# A nanobody against a stress-response A/B barrel protein

The starting design was a nanobody of 113 residues, modelled against a stress-response A/B barrel domain-containing protein from Bacillota. The target sequence may represent a single domain of that protein.

Target sequence: MKHIVLIKLKERTEENQSAVAGILKKMNVLTIPYVHSFYVGEDFLNSDRSYDVLLEVDLDKNDLEKYASNPFHLMIKKEFAPYMDHSVTIDVD

Starting nanobody: DVQLVESGGGLVQPGGSLRLSCAASESLSSIDVVAWYRQGPGEQRELVAVIIKSGSTMYADSVKGRFTISRDNAKNMVYLLMSNLRPEDTAVYYCNRDDDDPWGQGTQVTVSS

Backbone model:
Amino acid sequence: MKHIVLIKLKERTEENQSAVAGILKKMNVLTIPYVHSFYVGEDFLNSDRSYDVLLEVDLDKNDLEKYASNPFHLMIKKEFAPYMDHSVTIDVD
Amino acid sequence: DVQLVESGGGLVQPGGSLRLSCAASESLSSIDVVAWYRQGPGEQRELVAVIIKSGSTMYADSVKGRFTISRDNAKNMVYLLMSNLRPEDTAVYYCNRDDDDPWGQGTQVTVSS
């Protein structure tokens, strides 16, 4: 399944997007090995409807709760929290 | 199931040091992540430090530069070295892999003059 997060920053700049993307990229298959893949994207359009950073996590549905409570993942969230205004998620097969 | 047992707590003066131990019931090399948490009087349990299998670490801002998490796979041990302790570090300290896993009894750290 895919767990997809769109992050809206308090201040949209290339520097802030790169900082958050760099923090998110600390999550990978070596750091959270039951995840199949991570993808991190930085928005380039910056339209009125755009979000600023994309995280896509591909994992087994049975591992989603374990991912949500993983302490490395939670520390990553704390590290980028100062940059974040809000986020939205979608979970799809 | 992996059991993690905390030890090494005690009474220490402000500015002192203490090393906590987390003993794993099975090979630590099979454990992806271990974290230290703490809970002060009347407070929510908070995440303090994390170490992953590769050896990478992360820390809460309140303890950065004062606390060091480490692992010894040969001894099946995770350590938390606490330096320059402050009264606000007073808490029960827990080690766990995930907050969905059962909590141990913890180890009490008291920082008082």
């Amino acid at each position: 399944m895919k767990h997809i997060v769109l992050i809206k920053l308090k201040e949209r700049t290339e520097e802030n997007q790169s900082a958050v993307a760099g923090i998110l990229k600390k999550m990978n298959v070596l750091t959270i090995p039951y995840v199949h893949s991570f993808y991190v994207g930085e928005d380039f359009l910056n339209s009125d409807r755009s979000y600023d950073v994309l995280l896509e996590v591909d994992l087994d549905k049975n591992d989603l709760e374990k991912y949500a409570s993983n302490p490395f993942h939670l520390m990553i969230k704390k590290e980028f929290a100062p940059y974040m205004d809000h986020s939205v998620t979608i979970d799809v097969d | 199931d992996v059991q993690l047992v905390e030890s090494g707590g005690g009474l220490v003066q402000p500015g002192g040091s203490l090393r906590l131990s987390c003993a794993a019931s099975e090979s630590l090399s099979s454990i992806d992540v271990v974290a230290w948490y703490r809970q002060g009087p009347g407070e929510q349990r908070e995440l303090v430090a994390v170490i992953i299998k590769s050896g990478s670490t992360m820390y809460a801002d309140s303890v950065k530069g004062r606390f060091t998490i480490s692992r010894d796979n040969a001894k099946n041990m995770v350590y938390l070295l606490m330096s320059n302790l402050r009264p606000e570090d007073t808490a029960v300290y827990y080690c766990n892999r995930d907050d969905d896993d059962p909590w141990g009894q913890g180890t009490q750290v008291t920082v008082s003059s």

Residues are numbered sequentially along each chain, not by an antibody convention. All structures and binding effects described here were predicted by computation, and none was measured at the bench.

The nanobody sat across a largely helical stretch of the target, from S69 to E79, and reached a neighbouring loop bearing T31 and P33. From CDR1, D32 lay against target P33, while V33 and A35 met target P71. Framework residue L47 and the CDR2 residues V50, I52 and M58 together covered a mostly nonpolar patch formed by target P71, F72 and M75. In CDR3, D98 made a hydrogen bond to target S69.

Each candidate carried one swap in the nanobody and was compared with the current lead, which at first was the starting design.

## The CDR3 edge and the CDR2 face

The first candidate carried D100→W in CDR3, where the aspartate lay close to the like charge of target E65. The swap was predicted to be severely damaging, and the nanobody no longer took up a well-defined position on the target. Any relief from charge repulsion was apparently outweighed, perhaps because the large indole ring did not fit or because the short CDR3 relied on the aspartate for its shape.

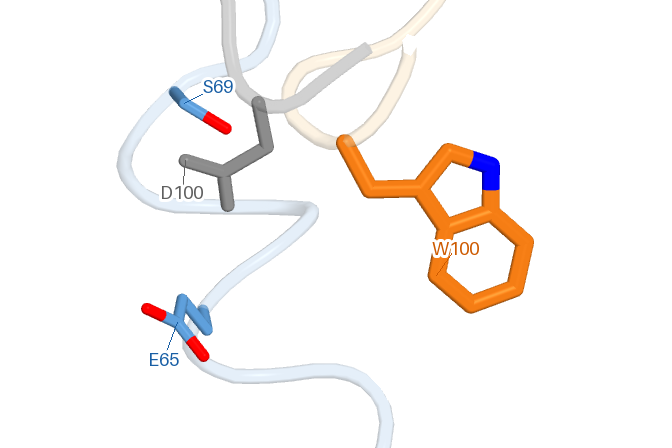
D100→W laid onto the earlier design's pose near target E65 and S69, with the old side chain in gray, the new one in orange and target residues in blue. These views use one predicted model apiece and draw its polar contacts as dashes; the text goes by what most predictions agree on, which may be fewer bonds.

In CDR2, I52→A shortened a side chain that rested on target T31 and F72. This was predicted to be advantageous, and the candidate became the current lead. Alanine kept both contacts, while other binder residues gained new ones: S54 with target L30, S56 with target F72 and M58 with target K26. The branched isoleucine had probably held the loop slightly away from the surface, so that a smaller residue let its neighbours settle closer.

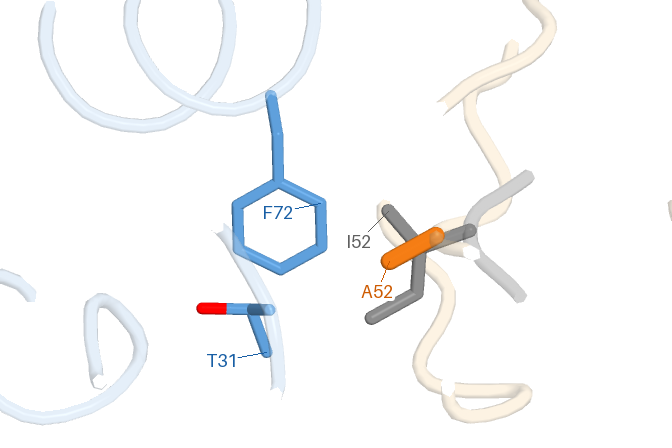
I52→A beside target T31 and F72.

Further along CDR2, Y59→I replaced a tyrosine that only grazed target M75. The prediction was that it would be tolerated, with no real change, so the current lead stayed. Isoleucine made the same marginal contact, and although binder A60 now touched M75, that addition brought no evident benefit.

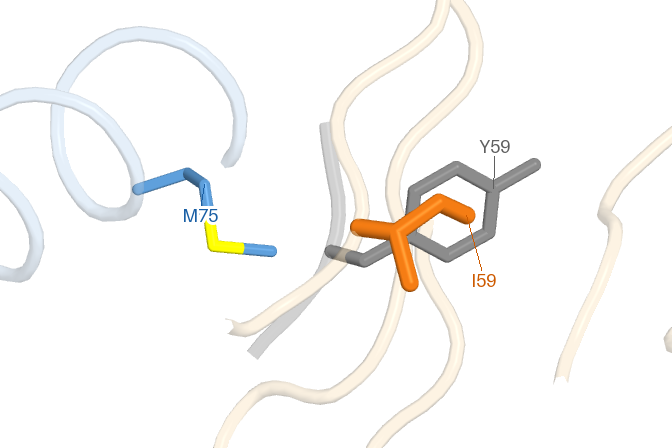
Y59→I beside target M75.

Y59→L put leucine in place of the same tyrosine at the fringe of target M75. It too was predicted to be tolerated without gain and was not kept. Leucine merely brushed the methionine, which suggested that this position lay too far out for an aliphatic side chain to add useful packing.

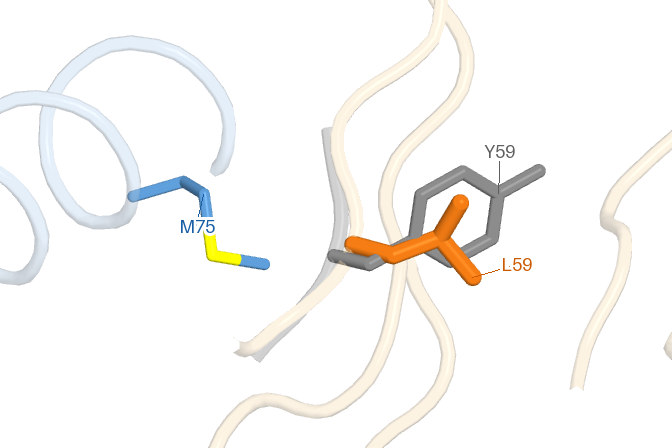
Y59→L beside target M75.

## The P33 loop and the helical patch

D32→L changed the CDR1 aspartate that lay against target P33. A heavily damaging effect was predicted, with no dependable placement of the nanobody. Leucine might seem a natural partner for a proline ring, and the original contact did not explain the loss. The aspartate may have supported the conformation of CDR1 or suited a partly solvent-exposed site.

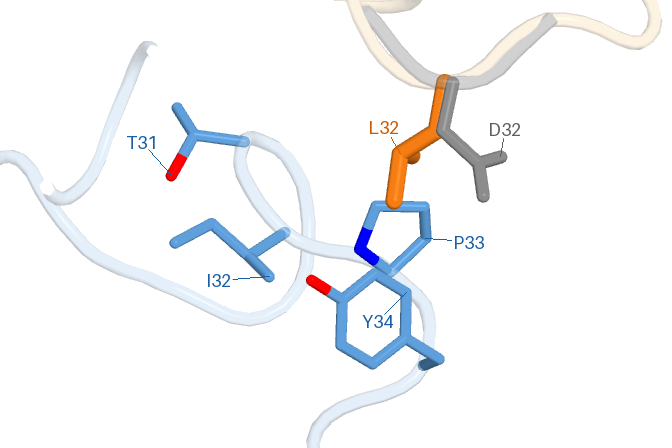
D32→L laid onto the earlier design's pose, with target T31, I32, P33 and Y34.

M58→F introduced an aromatic ring in CDR2, where methionine stretched across target K26, F72, M75, I76 and E79. This swap was predicted to be severely damaging, and the complex lost its defined arrangement. Methionine can bend to follow an uneven surface, whereas the broad, rigid ring probably could not be accommodated against the helix.

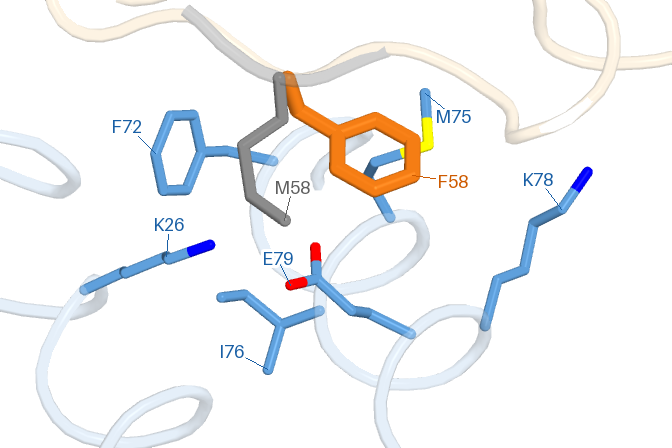
M58→F laid onto the earlier design's pose, with target K26, F72, M75, I76, K78 and E79.

With Y59→D, a negative charge replaced the tyrosine that skimmed target M75. The candidate was predicted to be tolerated, level with the current lead, and was set aside. Aspartate remained in faint contact with M75. That a small acid served as well as a large hydrophobic residue implied a side chain facing mostly toward solvent.

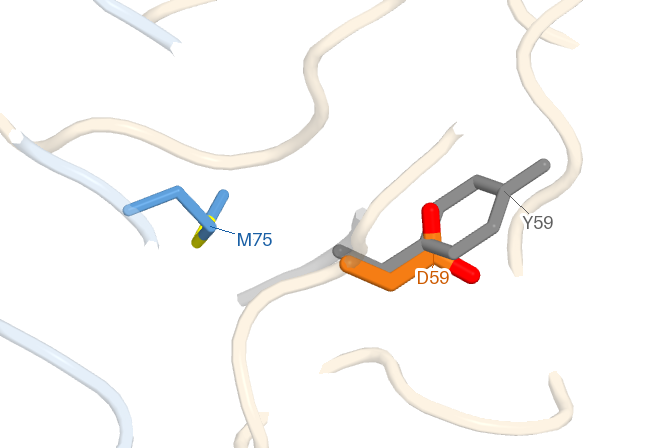
Y59→D beside target M75.

In CDR3, D98→L replaced the aspartate that pressed against target S69 and hydrogen-bonded to it. The predicted effect was very damaging, and no reliable bound pose emerged. A leucine side chain cannot form hydrogen bonds, so the swap probably removed a polar anchor while forcing nonpolar bulk into its place.

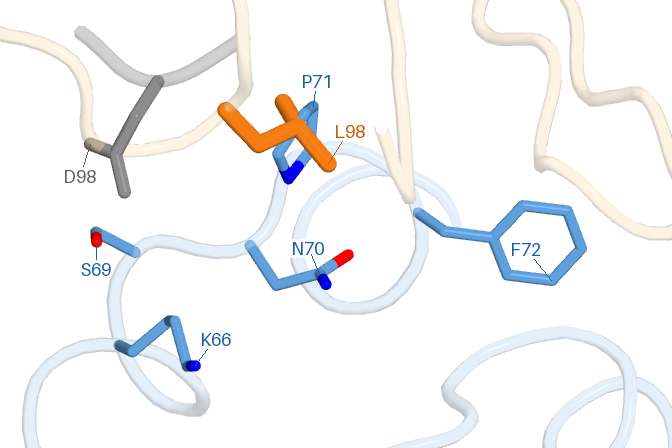
D98→L laid onto the earlier design's pose, with target K66, S69, N70, P71 and F72.

A35→V enlarged the CDR1 alanine that met target P71. Modest as the chemical change was, it was predicted to be severely damaging, leaving the nanobody's position uncertain. The proline appeared to sit so snugly against the binder that there was no room for the extra methyl groups of valine.

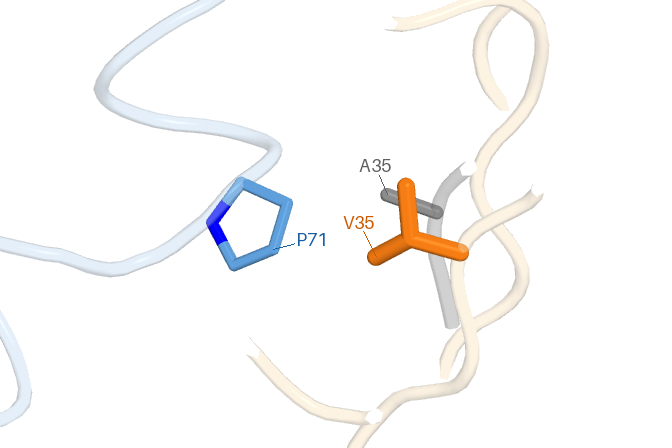
A35→V beside target P71.

M58→L returned to the methionine spanning target K26, F72, M75, I76 and E79. It was predicted to be advantageous, and this candidate, which also carried A52, became the current lead. Leucine retained the contacts with F72, M75 and I76 and gave up those with the charged K26 and E79. A compact aliphatic side chain seemed to match the nonpolar part of the site, with less flexibility to lose on binding than methionine and less bulk than phenylalanine.

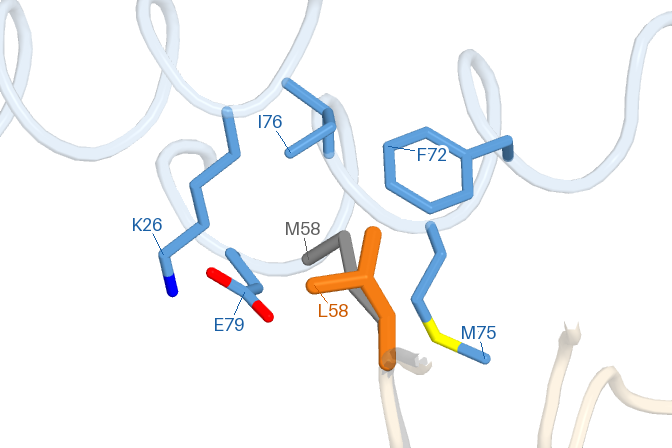
M58→L with target K26, F72, M75, I76 and E79.

Next door, Y59→K placed a positive charge where the tyrosine now lightly touched both target M75 and E79. Lysine was predicted to be tolerated, making no appreciable difference, and the current lead was unchanged. It kept only the glancing contact with M75 and showed no salt bridge to E79. Like the other replacements here, it appeared to lie outside the working part of the interface.

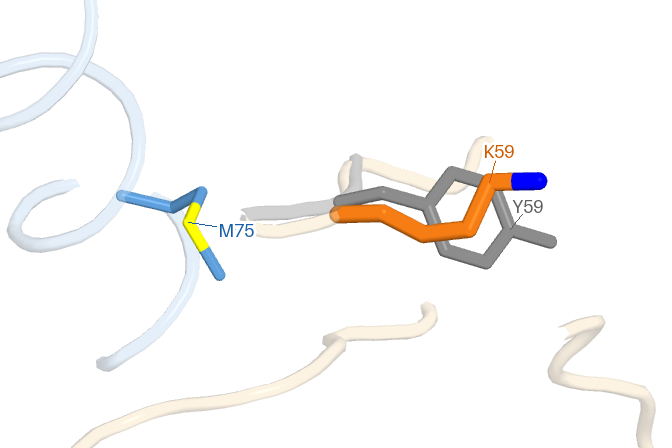
Y59→K beside target M75.

## Around S69, P71 and the rim

D98→S put a smaller, neutral side chain in place of the CDR3 aspartate that leaned on target S69 and shared a hydrogen bond with it. This swap was predicted to be strongly advantageous, and it joined A52 and L58 in the current lead. Serine preserved the hydrogen bond without the accompanying packing contact. It may have eased crowding or avoided the cost of partly burying a carboxylate. Since leucine had also removed the charge, the site seemed to call for something small and polar as well.

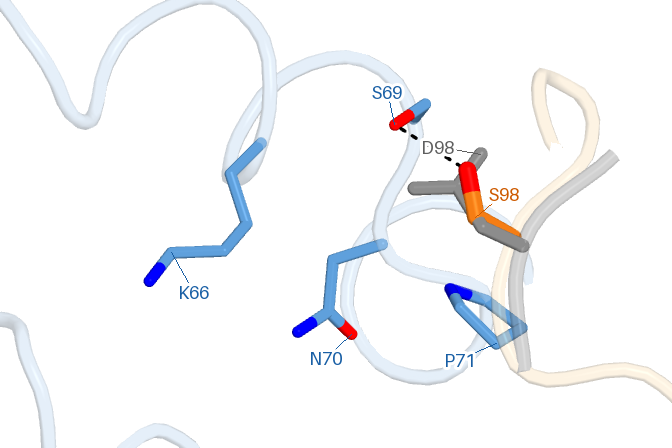
D98→S with target K66, S69, N70 and P71.

S30→G removed the side chain of a CDR1 serine that had no persistent contact with the target. It was predicted to be tolerated but neutral and was not carried forward. Glycine made no lasting contact either, and its extra backbone freedom seemed to matter little.

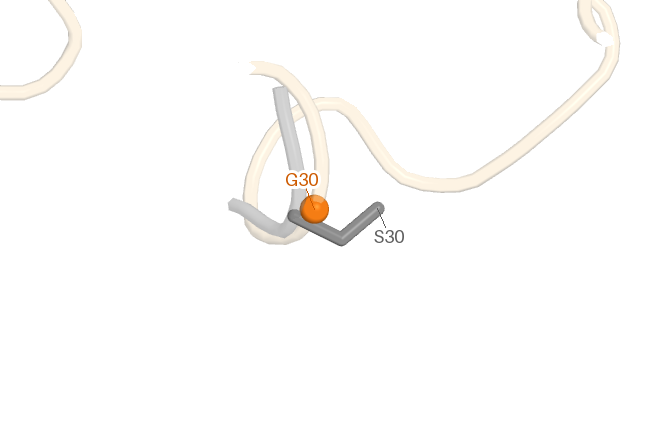
S30→G, with no target residue near enough to be drawn.

In CDR2, T57→Q lengthened another residue that lacked a regular partner on the target. The prediction was again for a tolerated swap with no net effect, so threonine remained. Glutamine did not engage the target, probably because the position pointed away from it. Binder D100 picked up a contact with target S69, without apparent benefit.

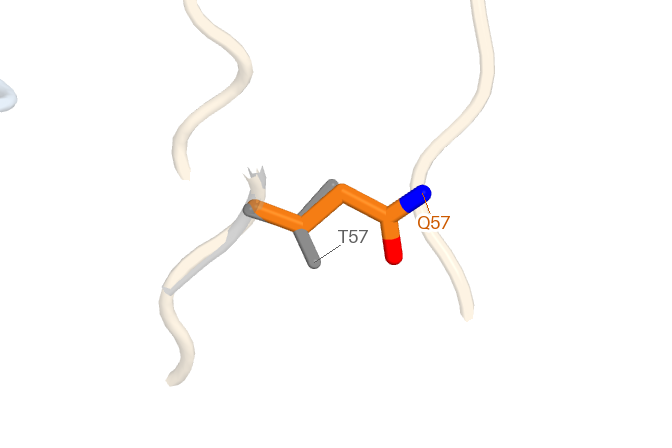
T57→Q, with no target residue near enough to be drawn.

S54→D added a charge at the CDR2 serine that rested on target L30. Predicted to be tolerated, it performed about as well as the current lead and was not adopted. Aspartate touched target T31 as well as L30, but neither offered a complementary charge, which may be why the wider contact earned nothing.

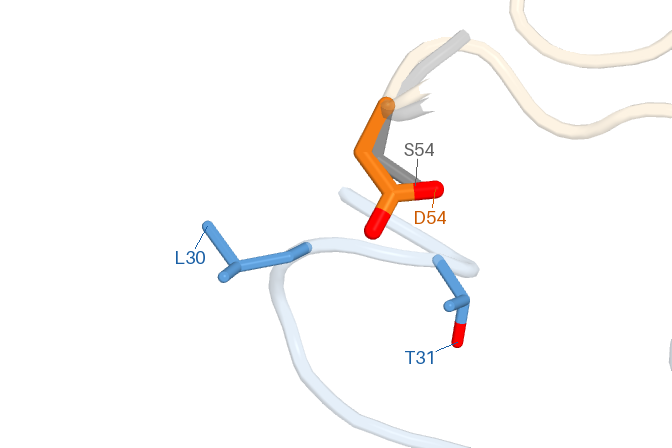
S54→D beside target L30 and T31.

V33→K replaced the CDR1 valine that sat against target P71. The swap was predicted to be severely damaging, and the model could no longer place the nanobody with confidence. A long, charged side chain was probably ill suited to close, nonpolar packing around the proline ring.

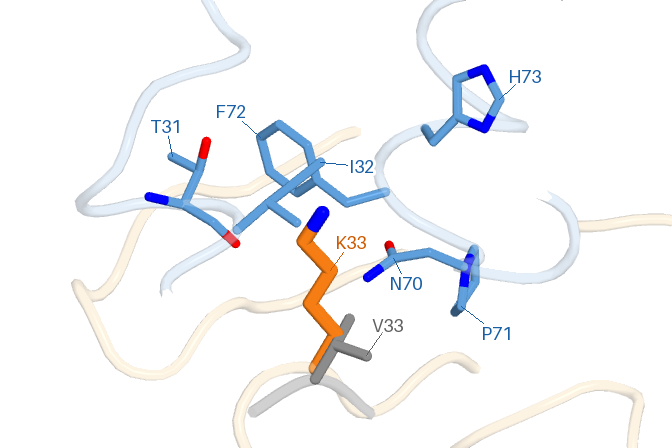
V33→K laid onto the earlier design's pose, with target T31, I32, N70, P71, F72 and H73.

## The interface as a whole

The best design carried I52→A, M58→L and D98→S. It was predicted to bind far better than the starting nanobody, and its interface was modelled with confidence.

Final nanobody: DVQLVESGGGLVQPGGSLRLSCAASESLSSIDVVAWYRQGPGEQRELVAVIAKSGSTLYADSVKGRFTISRDNAKNMVYLLMSNLRPEDTAVYYCNRSDDDPWGQGTQVTVSS

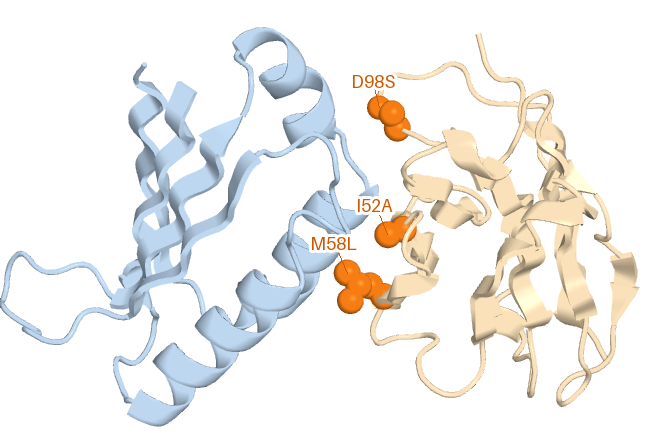
The final complex, with the target in pale blue, the binder in pale orange and the side chains that differ from the start as orange spheres.

The predictions favored a close, mainly aliphatic fit around target P71, F72 and M75. Binder V33, A35, L47 and V50 surrounded P71, with L47 also reaching target L74 and M75, although L47 and V50 were never varied. Alanine was preferred at binder position 52, where it appeared to let S54 and S56 approach the target, and leucine at position 58, against target F72, M75 and I76. At position 98, the preference was for a small, neutral side chain able to hydrogen-bond to target S69.

The changes to avoid, according to the predictions, were added bulk at binder position 35, a long charged residue at 33, an aromatic ring at 58, and the large hydrophobic replacements tried for the aspartates at 32, 98 and 100. Positions 30, 54, 57 and 59 accepted the swaps tested but gained nothing from them. Overall, the modelled target favored compact side chains that fitted its helix closely and preserved the hydrogen bond to S69.